# A helical minibinder against a Listeria heme-degrading monooxygenase

The target was a heme-degrading monooxygenase from Listeria, or possibly one domain of it: MKKVFITTGTEHYLRQLMANYTGGNVTLLQNFSQSLLYQESTGEKLFQEGAEYRVLQSSGSIKGFGVVVFEYIHLRDEEIPIFLQMYQRASLHFSETPGLQSTKLTKAMNMNKFLIISFWDSEVFFHDWKKSPLSKEITNIMRKNNTQSGFSHEDIYHYPEFSHDAK

The starting design was a 78-residue minibinder: DEEDEEEALEEFYRRAKLYLITLIEMLERAFRRFVRRVREADDPEDVREAARDLEEQVANLFRSFVKAMRVAYEELRQ

Here is the predicted structure of the unmutated complex.
């Protein structure tokens, strides 16, 4: 079973965590407010804290450049089947979506919280996607029950400009 | 009508310009990443890997640009 592990924190702290793990495939990402460690694994968790998500579906391939978007989605039980159906419908078009590298649909291990992780050449392509009818179908179905607090929360991260560490 | 056609052309132009600017910015970032990897390289194999990755990245960026331009053009024709 493939999982994604996500930990946020300061760049300094997360680079120290990365330095302590030599066998893991871990990616450091950053935005204006914080840094994030992203790891995919079939079993081993390399850091003690953070959120754990089960991968339900994955398409495409990560290119190692551009931006990574995290869309956090809380759903009630009755909303899940329709959400999955709309996601499946949208997924048929991922290979023809400009600028899209990879998309992963994931679910928190112990709650009805979904996380869509998508990898893009640039924010421009993600914003174009959000205007599309397929993206809006997903948003519109779930909005009815979460309009006051927002049904989704998205964060956009970039790869760091400096990938070096002090020797 | 004529106003709708002119509005559609203006929207196409704005999108095309945006995609071109985006492509230029992404190419510049790809080159900066390449230079950094060459500076950090320990041996010639590191440089060869960086060059191959740059080639792949540039090809991908142009494919994405062409794909975006096709979508914009198809929407103009409707």
């Amino acid at each position: 079973m493939k999982k994604v592990f996500i930990t946020t924190g300061t760049e300094h702290y997360l680079r120290q965590l990365m330095a302590n793990y030599t066998g893991g495939n871990v990616t450091l990402l950053q935005n204006f407010s914080q840094s994030l460690l992203y790891q995919e694994s079939t079993g081993e968790k390399l850091f003690q804290e953070g959120a754990e998500y089960r991968v339900l579906q994955s398409s495409g391939s990560i290119k190692g450049f551009g931006v990574v978007v995290f869309e956090y989605i809380h759903l009630r039980d009755e909303e899940i089947p329709i959400f999955l159906q709309m996601y499946q419908r949208a997924s048929l078009h991922f290979s023809e979506t400009p600028g899209l590298q990879s998309t992963k649909l994931t679910k928190a291990m112990n709650m009805n919280k979904f996380l869509i992780i998508s990898f893009w050449d640039s924010e421009v392509f993600f914003h174009d996607w959000k205007k599309s009818p397929l993206s809006k179908e997903i948003t519109n179905i779930m909005r009815k029950n979460n309009t006051q607090s927002g049904f989704s929360h998205e964060d956009i991260y970039h790869y760091p400009e400096f990938s070096h560490d002090a020797k | 009508d004529e106003e709708d056609e002119e509005e559609a052309l203006e929207e196409f132009y704005r999108r095309a310009k945006l995609y071109l600017i985006t492509l230029i910015e992404m190419l510049e970032r790809a080159f900066r990443r390449f230079v950094r990897r060459v500076r950090e390289a320990d041996d010639p194999e590191d440089v060869r890997e960086a060059a191959r990755d740059l080639e792949e990245q540039v090809a991908n960026l142009f494919r994405s640009f062409v794909k975006a331009m096709r979508v914009a053009y198809e929407e103009l024709r409707q």

The site combined hydrophobic target residues, F65, P98, V124 and F125, with charged ones, including K63, D121, D128 and E161. The binder laid two helices against it, with helix 1 reaching V124 and D128, helix 2 covering F65 and P98, and both meeting D121.

All the structures and binding effects we will discuss were computed rather than measured, and they may be mistaken. Each mutant was built on the running best and compared with it. Throughout, the edited residues belong to the binder, and the partners they touch belong to the target.

## Around the target's F65 and D121

We began with A30F+Q57R+N60H. A30, on helix 1, had no steady contact. On helix 2, Q57 lay against the target's F65, and N60 hydrogen-bonded to D121. Engineered into the starting design, these edits were predicted to tighten binding, and the mutant became the running best.

F30, R57 and H60 all gathered on F65, while H60 kept the bond to D121 and also reached K63. Elsewhere, the binder's Y19 gained F125, although its T22 and L61 lost their packing. Histidine offers both a flat face and hydrogen bonding, which plausibly suited a spot between a phenyl ring and a carboxylate, but the credit belonged to the three edits together.

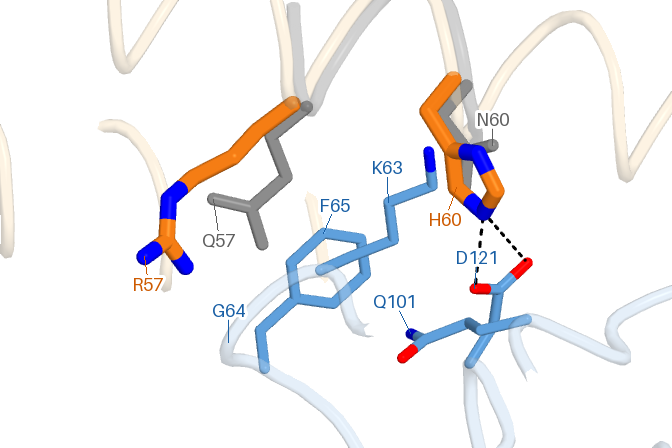
N60H and Q57R near the target's K63, F65 and D121, with old side chains gray, new ones orange and target residues blue. In every panel, a dashed line is a polar contact in that particular model; some don't hold up in repeat predictions, and the text doesn't count them.

Next came H60S+A68M, replacing that histidine and an alanine on helix 2 that rested on P98. When these edits were introduced, predicted binding was greatly weakened. M68 still met P98, but S60 only grazed K63, F65 and D121, probably because serine was too short. The binder's R15 gained a salt bridge to D128, while its R63 sat near the like charge of the target's K63.

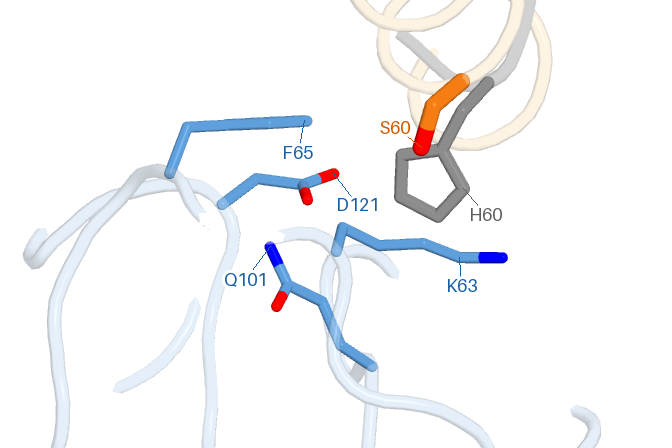
H60S beside the target's K63, F65 and D121.

In F30R+S64L+V71I, the old residues were F30 against F65 and, on helix 2, S64 bonded to D121 and V71 against P98. By the model's reckoning, this variant was a far weaker binder than the running best. It had no reliable placement on the target. Leucine cannot replace a hydroxyl's bond to a carboxylate, which made S64L one reasonable suspect.

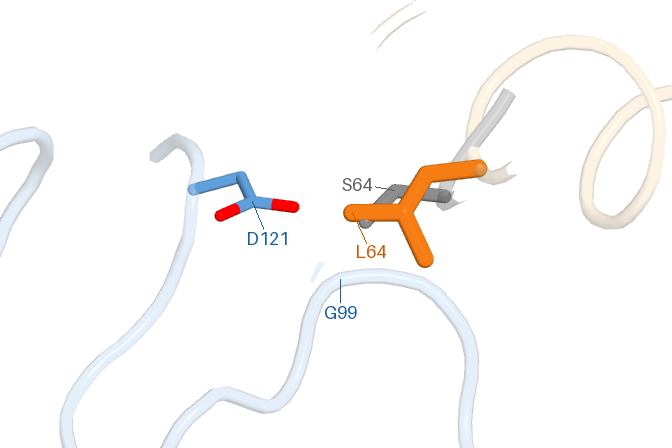
S64L with the target's G99 and D121.

## The target's P98, V124 and F162

T22E+A68I+V71K changed a helix 1 threonine that just brushed S122 and V124, along with A68 and V71, both on P98. Under these edits, the modelled interface became neither stronger nor weaker, so we kept the running best.

E22 packed against S122 and V124 and hydrogen-bonded to S122. I68 extended to F125 and D128, and K71 kept P98 while forming a salt bridge with D128, as did the binder's R15. Losses may have offset these gains, since the binder's Y19 left F125 and its H60 left F65.

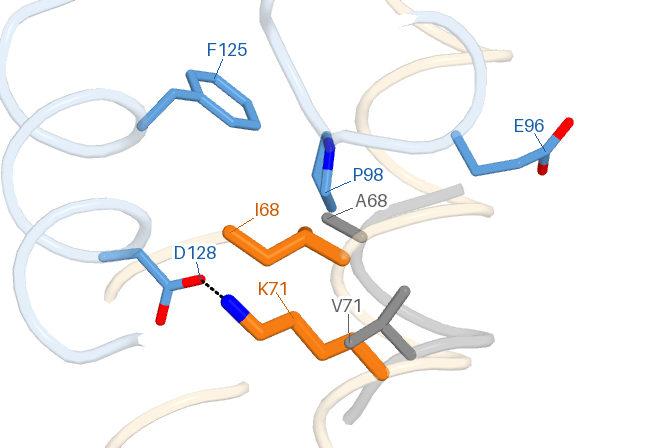
A68I and V71K among the target's E96, P98, F125 and D128.

T22V+R36Y revisited the lightly engaged T22 and changed R36, a helix 1 residue lying against F162. The sequence containing these edits was predicted to bind with about the same tightness and was not kept. V22 settled on V124, and Y36 touched both F162 and A166. The extra hydrophobic contact, perhaps too peripheral, brought no evident benefit.

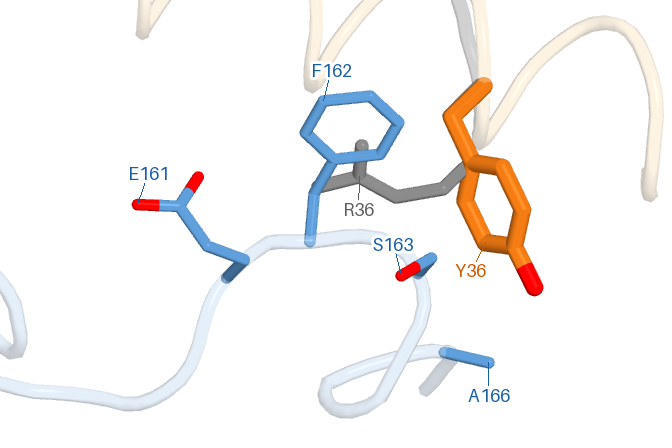
R36Y beside the target's E161, F162 and A166.

## Helix 1 and the target's D128

R15M+F30L replaced an arginine at the fringe of D128 and the phenylalanine on F65. Engineered into the running best, the pair sharply loosened predicted binding. The model found no dependable pose. A charge near D128 and an aromatic contact were both gone, but those modest contacts did not readily explain so large a drop.

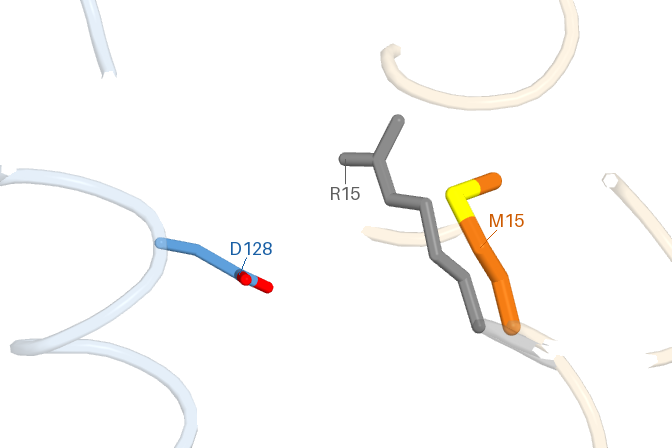
R15M near the target's D128, with the variant laid onto the earlier design's pose.

L18R+V71L altered the leucine on V124 and the valine on P98. When it was introduced, computed binding was left essentially unchanged, and the running best stood. L71 still covered P98. R18 stayed on V124 and added a salt bridge to D128, its long aliphatic stem presumably standing in for leucine. Exposed salt bridges compete with water, which may be why this one yielded no net gain.

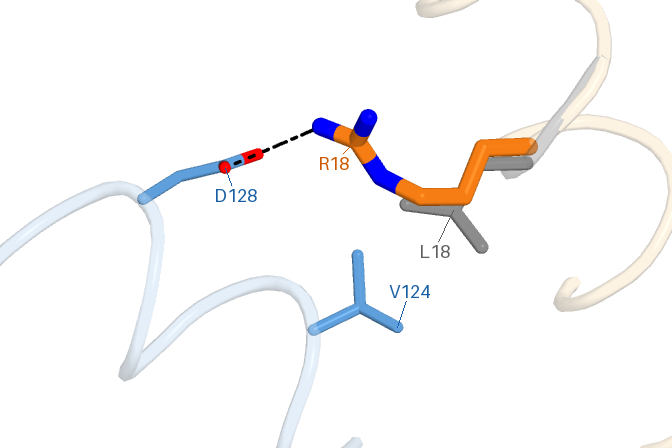
L18R with the target's V124 and D128.

## The target's face along helix 2

L61N+S64T changed L61, which by then had no steady contact, and S64, which hydrogen-bonded to D121. By the model's reckoning, this variant was a stronger binder, and it became the running best.

N61 packed against F65. T64 kept the bond to D121 and also touched F125, while the binder's K67 lost contact with E96. Threonine retains serine's hydroxyl and adds a methyl group, a plausible fit between an acid and an aromatic ring. Neither edit was tested alone, however.

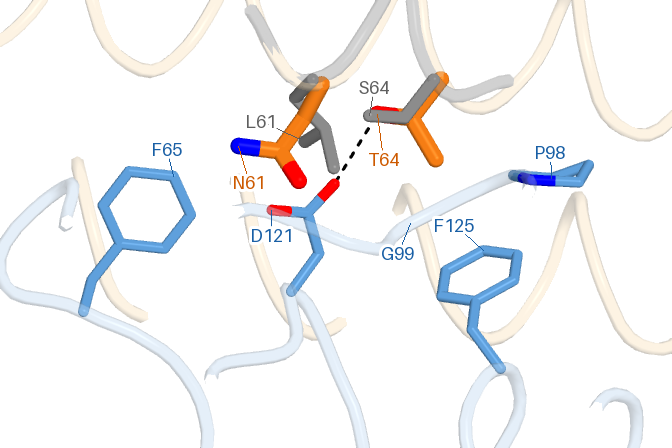
S64T and L61N near the target's F65, P98, D121 and F125.

R57F+H60W+A68V replaced R57 on F65, H60 on K63, F65 and D121, and A68 on P98. Under these edits, the predicted interface became much weaker. The binder adopted a different pose, with F57 skimming the target's T8, W60 on S33 and Q34, and V68 on F151 and H153. The bulkier rings may not have fitted the original site.

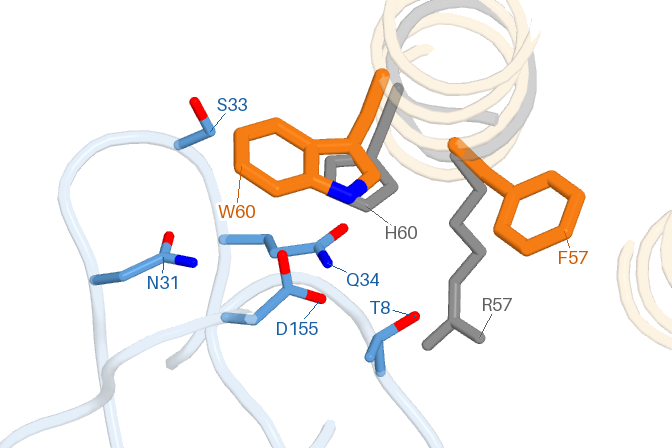
H60W and R57F near the target's T8, S33 and Q34, with the old binder laid onto the new pose.

H60Q+K67L changed the same histidine and K67, which lay on P98 and hydrogen-bonded to the backbone of S95. The sequence containing these edits was expected to bind far more loosely. The pose shifted, leaving Q60 with only a glancing touch on K63. L67 kept P98 but could not bond to S95, and the binder's T64 lost its bond to D121. New contacts, including a salt bridge from the binder's R15 to D128, apparently could not replace those polar anchors.

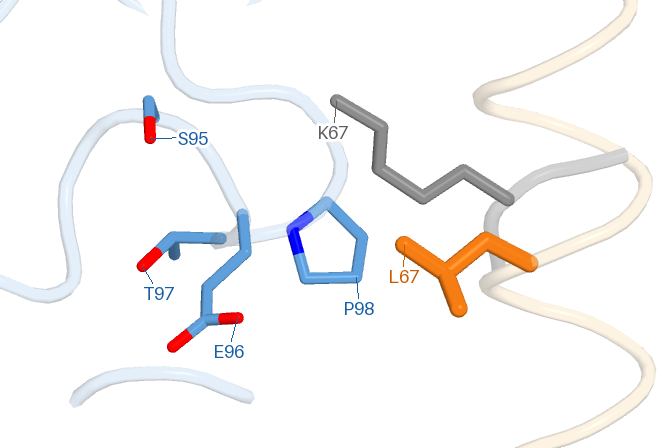
K67L beside the target's S95, E96, T97 and P98.

## The target's V124, P98 and E161

L18F+F30L+A68V exchanged hydrophobic residues facing V124, F65 and P98, respectively. Engineered into the running best, the combination was predicted to loosen binding severely. No convincing pose emerged. All three positions stayed nonpolar, which suggested a problem of shape, though we could not say where.

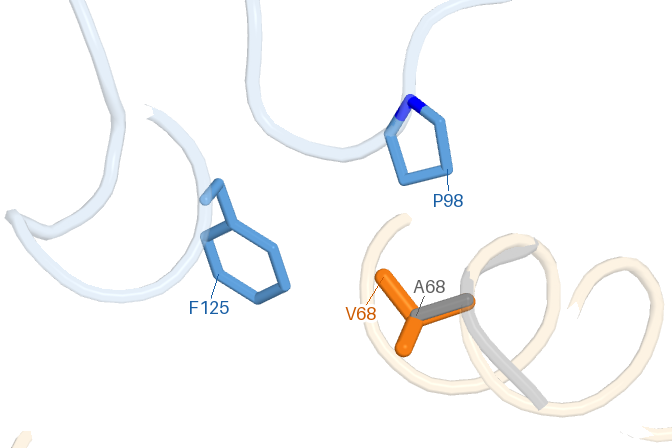
A68V near the target's P98 and F125, with the variant laid onto the earlier design's pose.

R29I+H60L+K67W changed R29, a helix 1 residue without a steady partner, together with H60 and K67, which bonded to D121 and S95. When these edits were introduced, modelled binding was drastically weakened. The binder's position became uncertain. Leucine could not bond to D121, and tryptophan was unlikely to reach S95 as lysine had, so both hydrogen bonds were probably lost.

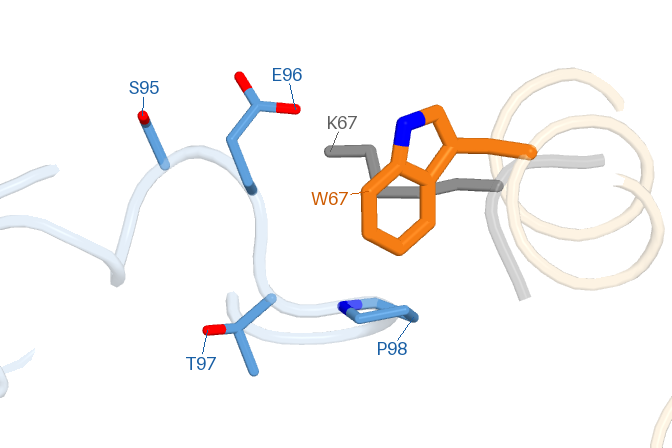
K67W near the target's S95, E96 and P98, with the variant laid onto the earlier design's pose.

L18F+R32E replaced the leucine on V124 and a helix 1 arginine salt-bridged to E161. By the model's reckoning, this was a much weaker binder than the running best. Its placement could not be trusted. Glutamate would turn the attraction to E161 into repulsion, but L18F, also present in an earlier mutant that lost its pose, could equally have been responsible.

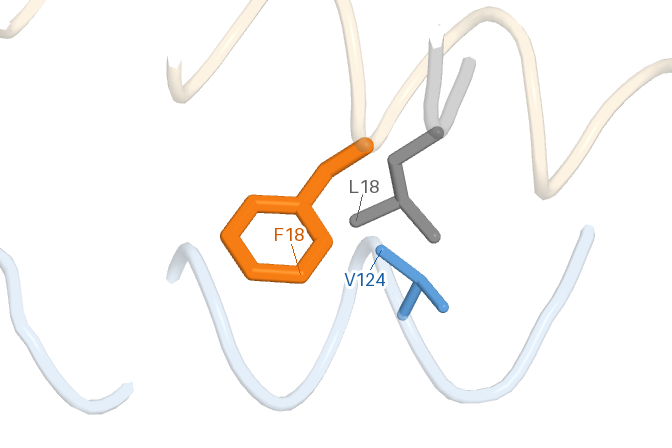
L18F beside the target's V124.

## The target's aromatic residues and nearby loops

Y19L+R57F+T64F touched several parts of the site. Y19 had packed on V124, F125 and D128 and hydrogen-bonded to D128, R57 had rested on F65, and T64 had bridged D121 and F125. Under these edits, the computed interface became far weaker. No well-defined complex remained. Removing both hydroxyls likely deprived the aspartates of partners, and F64 may have crowded its site.

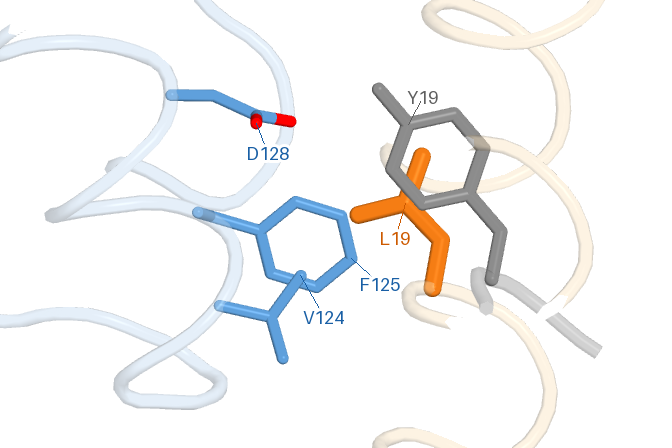
Y19L near the target's V124, F125 and D128, with the variant laid onto the earlier design's pose.

E2D+F30A+K67R changed E2, which had no regular contact, F30 on F65, and K67 on S95 and P98. The sequence containing these edits was predicted to bind about as tightly as the running best, which we retained.

D2 and A30 made no steady contacts, and R67 kept P98 without the bond to S95. The binder's M26 and N61 lost F65, while its H60 added packing on D121. Neither the ring at 30 nor the S95 bond therefore seemed indispensable, and their loss alone was unlikely to explain the earlier drops.

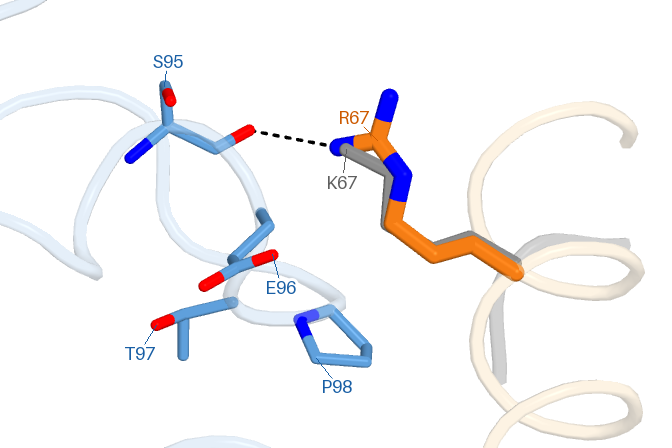
K67R alongside the target's S95, E96, T97 and P98.

F30H+N61D+A68L replaced F30 and N61, both on F65, and A68 on P98. Engineered into the running best, these edits greatly loosened predicted binding. The model could not place the mutant with confidence. A negative charge at 61, near F65 and the acidic D121, was one possible cause, although the other edits could not be cleared.

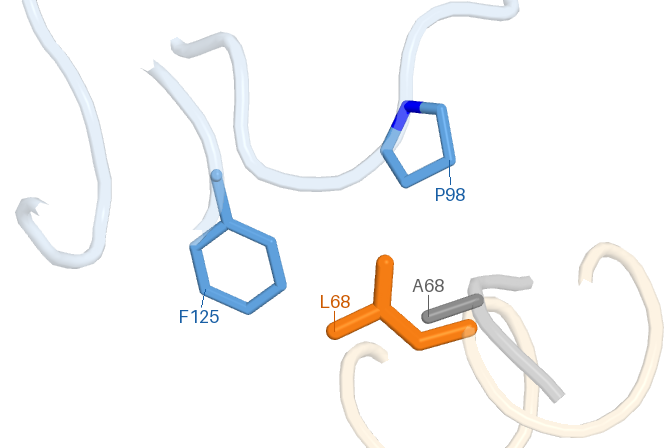
A68L near the target's P98 and F125, with the variant laid onto the earlier design's pose.

## What this target wants from a binder

The overall best carried A30F+Q57R+N60H+L61N+S64T, with a confidently modelled interface and far stronger predicted binding than the start: DEEDEEEALEEFYRRAKLYLITLIEMLERFFRRFVRRVREADDPEDVREAARDLEERVAHNFRTFVKAMRVAYEELRQ

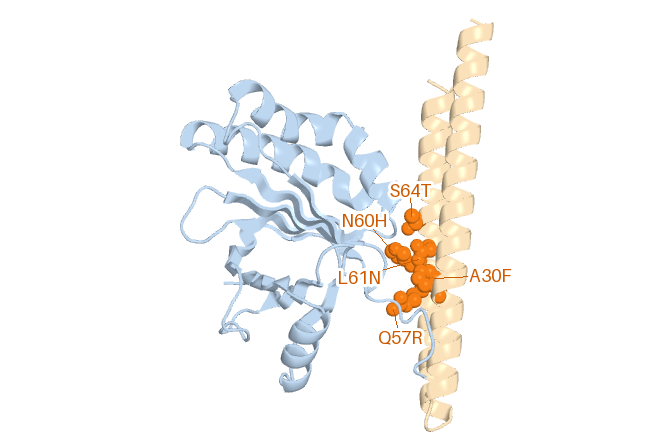
The final complex, with the target pale blue, the binder pale orange and side chains that differ from the start as orange spheres.

The predictions favored binder side chains that both packed and hydrogen-bonded: histidine at 60 between F65 and D121, threonine at 64 between D121 and F125, and tyrosine at 19 across V124, F125 and D128. Around these, the binder's M26, F30, R57 and N61 covered F65, its L18 met V124, and its K67, A68 and V71 covered P98. Its R32 paired with E161.

The predictions allowed some latitude, including arginine at 18 or 67, alanine at 30, isoleucine at 68, and leucine or lysine at 71. Extra salt bridges to D128 never accompanied a net gain.

They disfavored mutants that replaced H60 or Y19, put large hydrophobes at 64 or 67, placed phenylalanine at 18 or 57, or brought acids to 32 or 61. Because edits always came in groups, these warnings apply most firmly to the combinations tried. Overall, the predictions favored close packing that still gave the target's D121 and D128 their hydrogen-bond partners.